A Nanobody Against a DUF4183 Domain-Containing Protein

A phenylalanine on a β-strand presents its aromatic ring at the binding site of the target, a DUF4183 domain-containing protein from Bacillales.

Target sequence: MAEKTFVNNSPATLQMTIFIRQGNEPFNQDGTVSFTLNPGESLLVSFGDPQNMFLNGLLLFTIFNGDLYSKIQFVTVASSELDNLLNINNTITITKTNTDYVISGSNV

Starting nanobody: QVQLQESGGGLVQAGGSLRLSCAASGNISGIIAMGWYRQAPGKEREFVAAININDITIYADSVKGRFTISRDNAKNTVYLQMNSLKPEDTAVYYCASTNLDYWGQGTQVTVSS

A model of the two together, with the target as the first chain:
């Protein structure tokens, strides 16, 4: 099992889905994990298995002040900026800008 | 460009049911969520329900337990099943897509007492 902390540093309740990579190759999919992050919440999420320990993507879905927002990002190239963000960091933080929700990574 | 077309509105008695449909056409590959808003006369447009490509749903508190959103990927269509309708559900219902980039023309729902 892999683990990663997801931090909601936004005022919105986020419906999150992470996409599990099958093996090490981008585009190969091994299912999803979905969870809710309330404003300010941190959640340790366990996923995958010894053969399937990487993420291929992230889907964010929310309503805030009546505005529907959704964002999806998928890794298509190994070692891309997105691949590294999702897979070398133990913590993923979501922060709201004026018109967007931005993901960032860190190790703690 | 994306076109959204609502259908299924009409007049119904309180306690009744209606099913709204929203068909999406055009360059729909970028649509990852769709939803419903409504606007009653003299009121602001308000959120009703939304569903994403992973079938995760969000409902307004005023409709939870009475309305169900679903989708049919083969038809690029989203449905709103409205049960136990009340006069306060009377409004024009609009379909909207990802980040509210596209809107339908609306379909009237009228619930009589």
């Amino acid at each position: 099992m892999a683990e990663k902390t997801f931090v909601n540093n936004s005022p919105a309740t986020l419906q999150m889905t992470i996409f599990i990579r099958q093996g090490n190759e981008p585009f190969n999919q091994d299912g999803t994990v979905s969870f809710t992050l309330n404003p300010g919440e941190s959640l340790l999420v366990s996923f995958g298995d010894p053969q399937n320990m990487f993420l291929n993507g992230l889907l964010l879905f929310t309503i805030f002040n009546g505005d529907l927002y959704s964002k999806i990002q998928f890794v298509t190239v190994a070692s891309s900026e997105l691949d590294n963000l999702l897979n070398i960091n133990n913590t993923i933080t979501i922060t709201k800008t004026n018109t967007d929700y931005v993901i960032s990574g860190s190790n703690v | 460009q994306v076109q959204l077309q609502e259908s299924g509105g009409g007049l119904v008695q309180a306690g009744g049911s209606l099913r709204l449909s929203c068909a999406a056409s055009g360059n729909i590959s970028g649509i990852i969520a769709m939803g419903w808003y409504r606007q009653a006369p003299g009121k602001e447009r308000e959120f009703v329900a939304a569903i994403n490509i992973n079938d995760i749903t969000i409902y307004a508190d005023s409709v939870k337990g009475r309305f169900t959103i679903s989708r049919d990927n083969a038809k690029n269509t989203v449905y709103l099943q409205m049960n136990s309708l009340k006069p306060e559900d009377t409004a024009v219902y609009y379909c909207a897509s990802t980040n509210l980039d596209y809107w339908g023309q609306g379909t009237q729902v009228t619930v009589s007492s």

This residue, Phe61, lay against the nanobody's CDR1 and CDR2 loops, while CDR3 met the target's Asp67 to Ser70. Numbering is sequential along each chain and follows no antibody scheme. No nanobody was made or assayed, and all structures and outcomes were computed.

Design 1. The swap I32Q replaced a CDR1 isoleucine that rested against the target's Ser70, Lys71 and Ile72. Afterward the predicted affinity was far lower. No reliable binding mode emerged, perhaps because glutamine was too long and flexible for this spot.

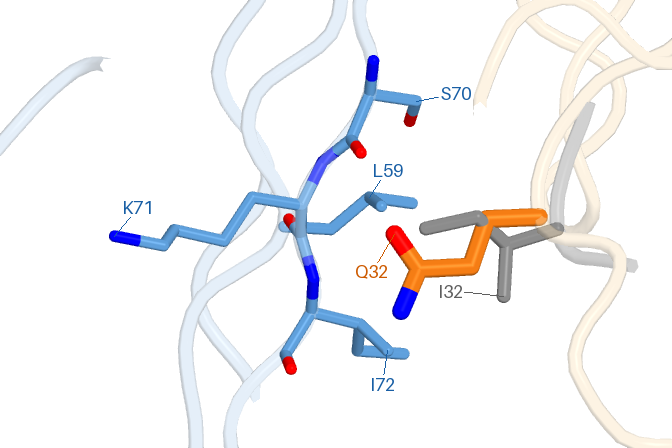
I32Q overlaid on the earlier pose near target Ser70, Lys71 and Ile72, with the old side chain gray, the new one orange and the target's residues blue. Only one of the repeated predictions is pictured each time, with dashes for its possible hydrogen bonds; some don't hold up in repeat predictions, and the text doesn't count them.

Design 2. In CDR2, I56T changed a residue that touched the target's Gln15 and Phe61. The computed consequence for complex formation was a large loss. The nanobody's placement became uncertain, possibly because threonine offered the ring less nonpolar surface.

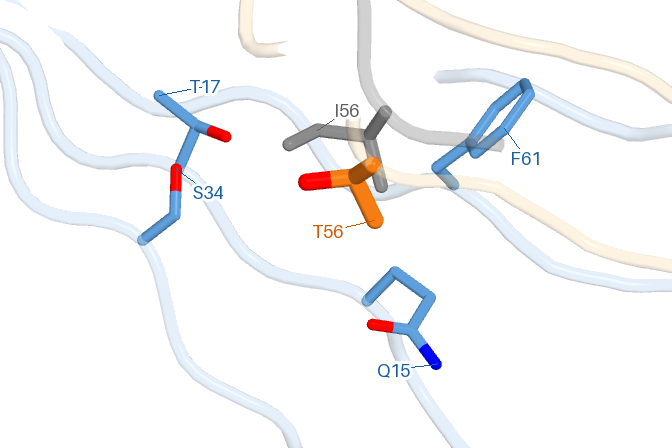
I56T with target Gln15 and Phe61.

Design 3. N54L altered a CDR2 asparagine that only grazed the target's Thr17, Phe19, Thr32, Ser34 and Leu59. With leucine installed, the nanobody was predicted to be a far superior binder, and it became the working design. Leu54 settled against Thr17, Phe19 and Leu59, probably burying a hydrophobic patch that the amide had suited poorly. The binder's Thr98 also gained contact with target Ser70.

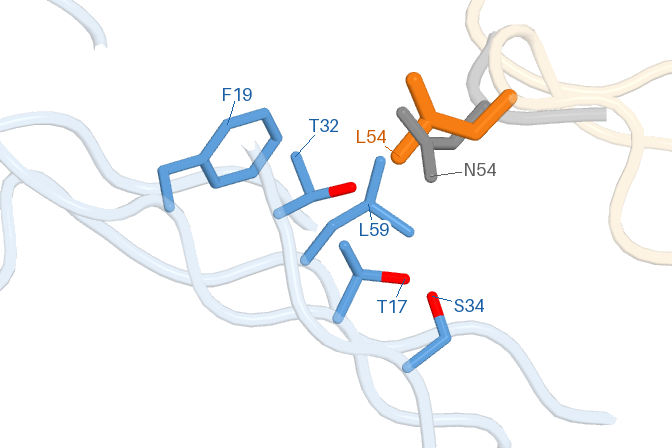
N54L with target Thr17, Phe19 and Leu59.

Design 4. N52Y replaced a CDR2 asparagine lying on the target's Phe61. In the working design, the swap appeared highly unfavorable to modelled binding. No dependable pose was found, suggesting that a second ring had no room beside Phe61.

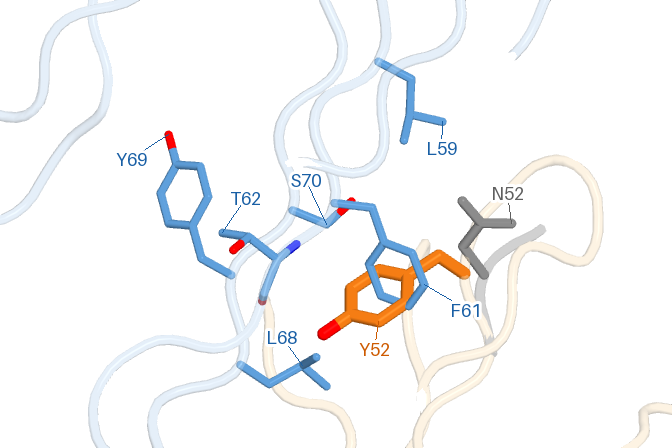
N52Y overlaid on the earlier pose near target Phe61 and Leu68.

Design 5. L54G removed the CDR2 side chain covering the target's Thr17, Phe19 and Leu59. After this swap, the expected affinity fell steeply. The complex was no longer well defined; glycine presumably left the patch bare and may also have loosened the loop.

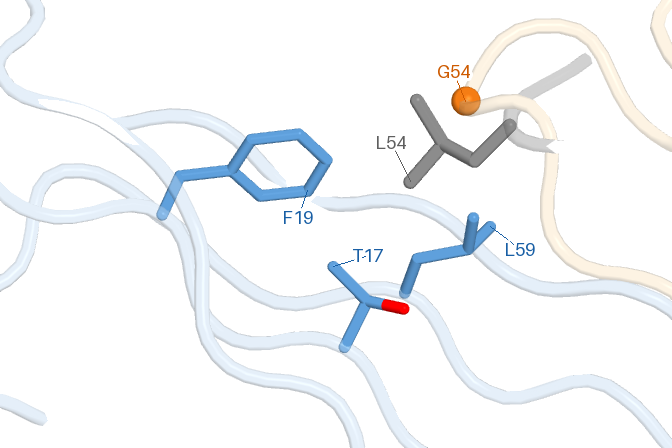
L54G with target Thr17, Phe19 and Leu59.

Design 6. G35M added a side chain in CDR1, where glycine had just brushed the target's Leu68. The predicted result was a large loss in complex formation. The nanobody found no convincing position, probably because methionine occupied space that Leu68 needed.

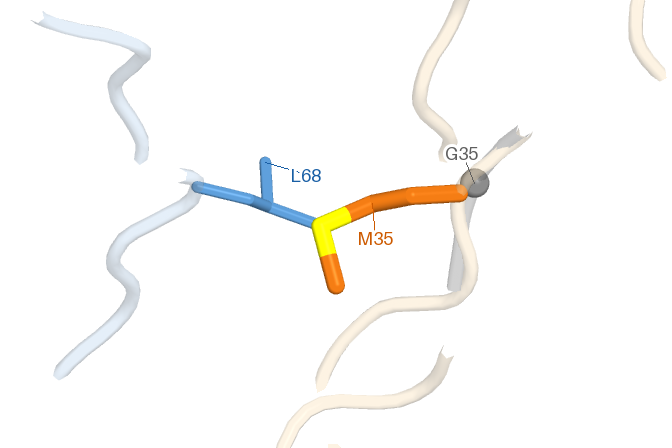
G35M overlaid on the earlier pose near target Leu68.

Design 7. T98V/N99W changed two CDR3 residues. Thr98 had touched the target's Ser70, while Asn99 lay against Tyr69 and shared a backbone hydrogen bond with Leu68. With both swaps installed, the model indicated a far inferior binder. Its pose was unresolved. Added bulk or lost polar groups could have been responsible, but neither swap could be singled out.

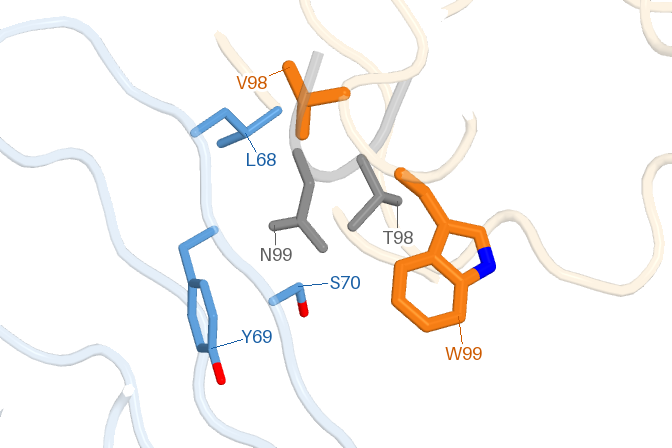
T98V/N99W overlaid on the earlier pose near target Leu68, Tyr69 and Ser70.

Design 8. I56A shortened the CDR2 residue bridging the target's Gln15 and Phe61. This seemed unfavorable to predicted binding. Ala56 touched only Phe61. The binder's Thr57 gained a backbone hydrogen bond to Gln15, but its Ile58 lost contact with Gln15 and its Thr98 with Ser70. Reduced packing was a plausible cause, though it did not explain why threonine had fared worse than alanine.

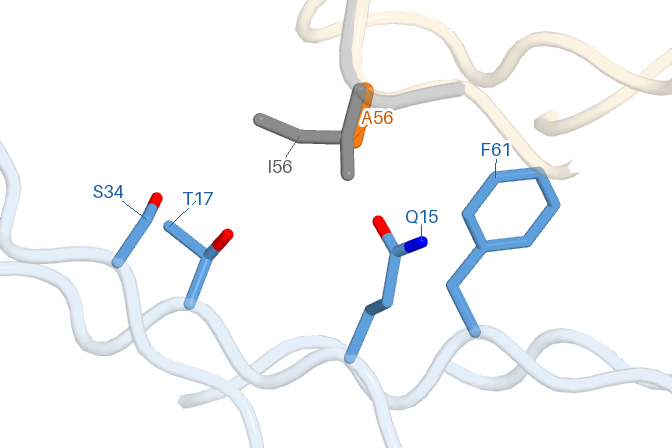
I56A with target Gln15 and Phe61.

Design 9. T98N/D101E again paired two CDR3 swaps. Thr98 had rested on the target's Ser70, and Asp101 had no lasting target contact. After these swaps, the computed affinity was much higher, and both entered the working design. Asn98 only skimmed Leu68 and Ser70, and Glu101 still made no stable contact. The contacts did not explain the gain, and neither swap could be credited alone.

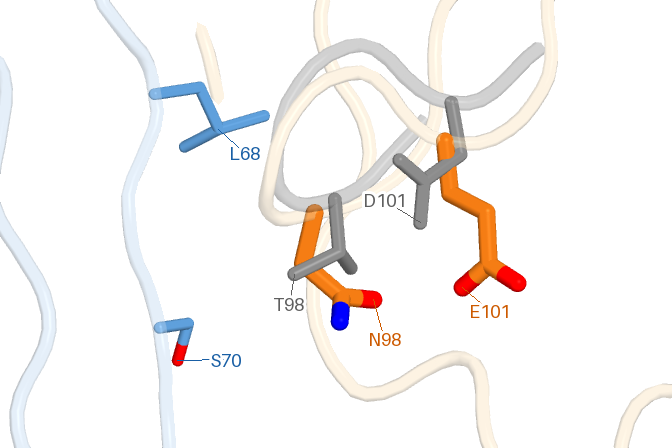
T98N/D101E with target Leu68 and Ser70.

Design 10. L100V trimmed a CDR3 leucine that leaned on the target's Asp67. The modelled effect on complex formation was a large loss. Val100 kept no consistent contact. Valine may have been too short to reach, or its branching near the backbone may have reshaped the loop.

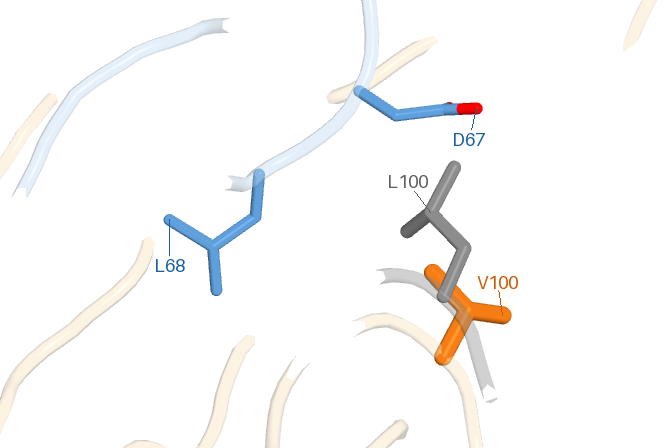
L100V with target Asp67 and Leu68.

Design 11. I58L exchanged a CDR2 residue spanning the target's Gln15, Phe61, Thr62 and Ile63. The resulting nanobody was predicted to be a roughly equivalent binder, and Ile58 was retained. Leucine touched the same residues, suggesting that nonpolar bulk mattered more here than the position of the branch.

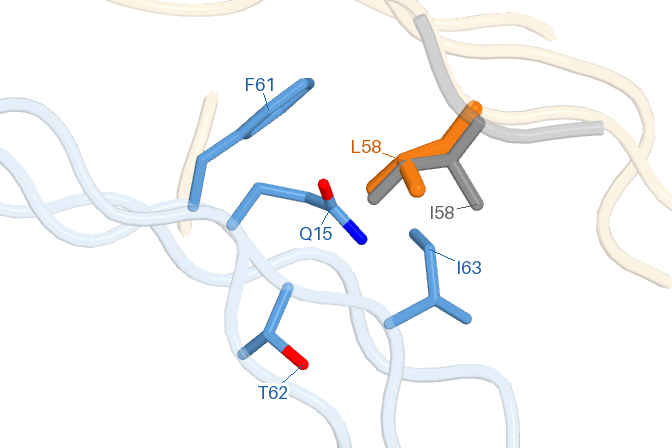
I58L with target Gln15, Phe61, Thr62 and Ile63.

Design 12. N99T replaced the CDR3 asparagine that lay against the target's Tyr69 and hydrogen-bonded to the backbones of Leu68 and Ser70. In the working design, this appeared detrimental to computed binding. Thr99 maintained none of these contacts. Asparagine's amide had probably helped hold the loop along the target's strand.

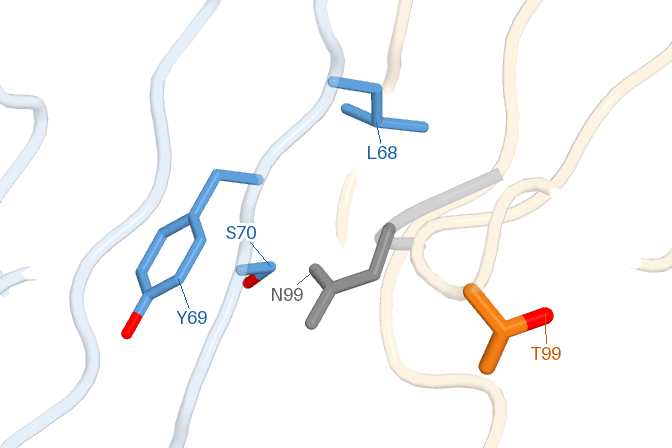
N99T with target Leu68, Tyr69 and Ser70.

Design 13. I56K put lysine in place of the CDR2 isoleucine touching the target's Gln15 and Phe61. The predicted affinity was about the same, and the working design kept isoleucine. Lys56 touched only Phe61, while the binder's Thr57 formed a backbone hydrogen bond to Gln15. Alanine had shown the same shift, so lysine's long hydrocarbon stem may have supplied coverage that alanine and threonine lacked.

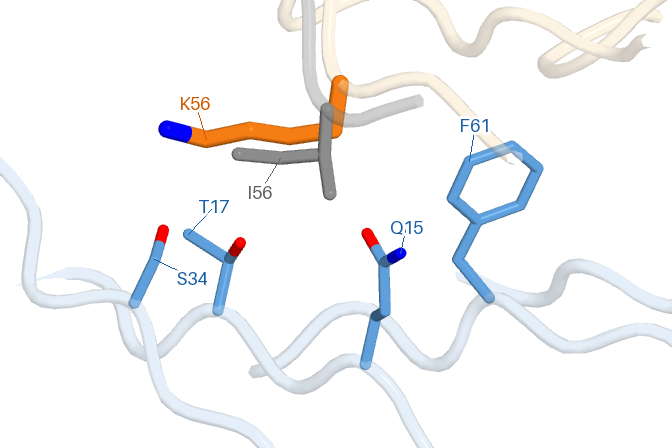
I56K with target Gln15 and Phe61.

Design 14. N52F substituted phenylalanine for the CDR2 asparagine on the target's Phe61. The expected consequence for complex formation was a large loss. As with tyrosine, no trustworthy pose remained, which pointed to the ring's bulk as the likely obstacle, with or without a hydroxyl.

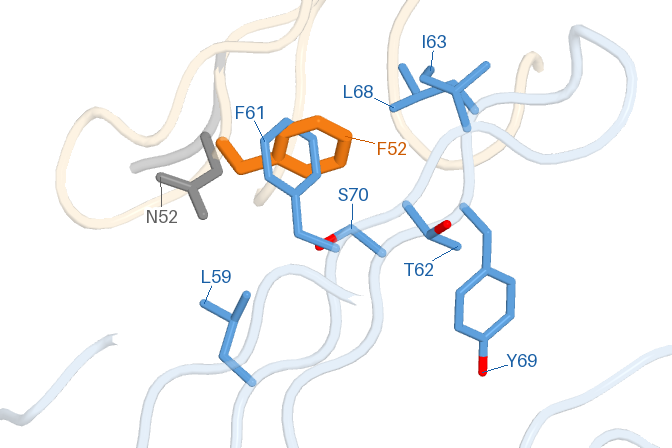
N52F overlaid on the earlier pose near target Phe61 and Leu68.

Design 15. I32T changed the CDR1 isoleucine that contacted the target's Ser70, Lys71 and Ile72. With threonine installed, the model indicated a superior binder, which became the working design. Thr32 gave up Lys71 but still touched Ile72 and hydrogen-bonded to both the backbone and side chain of Ser70. Unlike glutamine, it apparently added a polar group while preserving a compact, branched shape.

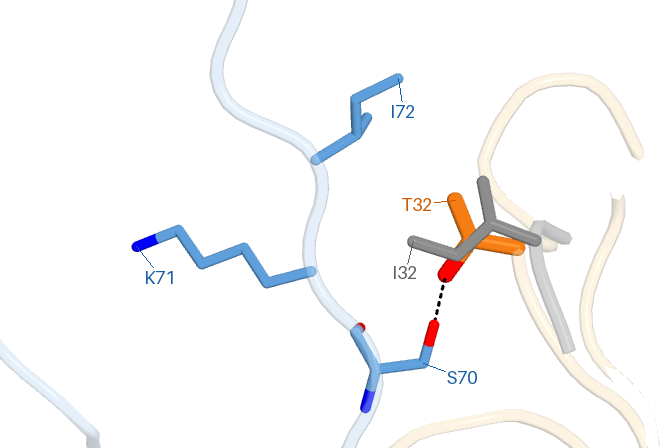
I32T with target Ser70, Lys71 and Ile72.

Design 16. I58L was placed in the updated working design, where Ile58 still met the target's Gln15, Phe61, Thr62 and Ile63. The swap seemed essentially inconsequential for predicted binding and was not kept. Leucine again preserved those contacts, so the two isomers appeared interchangeable here.

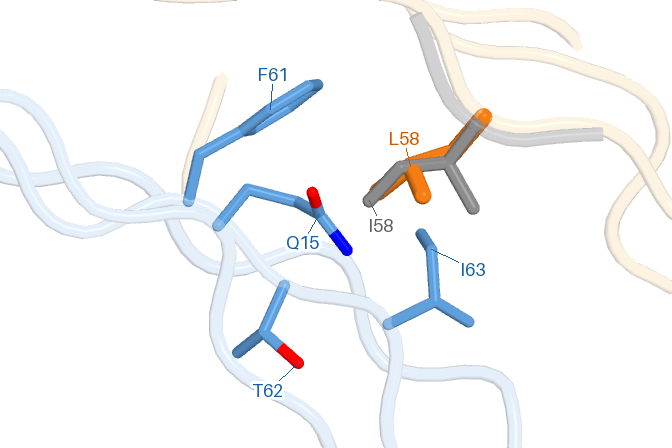
I58L with target Gln15, Phe61, Thr62 and Ile63.

The best nanobody was Design 15, carrying I32T/N54L/T98N/D101E. It had a confidently modelled interface and was predicted to bind far better than the starting design.

Final nanobody: QVQLQESGGGLVQAGGSLRLSCAASGNISGITAMGWYRQAPGKEREFVAAINILDITIYADSVKGRFTISRDNAKNTVYLQMNSLKPEDTAVYYCASNNLEYWGQGTQVTVSS

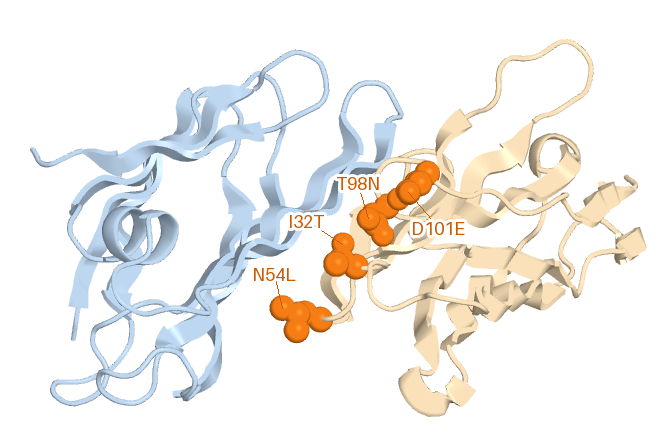
The final complex, with the target pale blue, the binder pale orange and the side chains that differ from the start shown as orange spheres.

Around the target's Phe61, the predictions favored the binder's compact Asn52, leucine or isoleucine at 58, and isoleucine or lysine at 56. The neighboring patch of Thr17, Phe19 and Leu59 was best served by hydrophobic leucine at binder position 54. The binder's Ala33 and Ala50 also touched Phe61, its framework Phe47 met Ile63, and its Tyr37 hydrogen-bonded to the backbones of Gly66 and Leu68, though none of these was varied.

Along the target's Leu68 to Ile72, the predictions favored short hydrogen-bonding side chains, namely the binder's Thr32 and Asn99. Asn98 and Glu101 were favored as a pair, and leucine was preferred to valine at 100, although it made no steady contact in the final model. The binder residues to avoid were aromatics at 52, methionine at 35, glutamine at 32, glycine at 54, alanine or threonine at 56, and threonine at 99, along with the combination of Val98 and Trp99.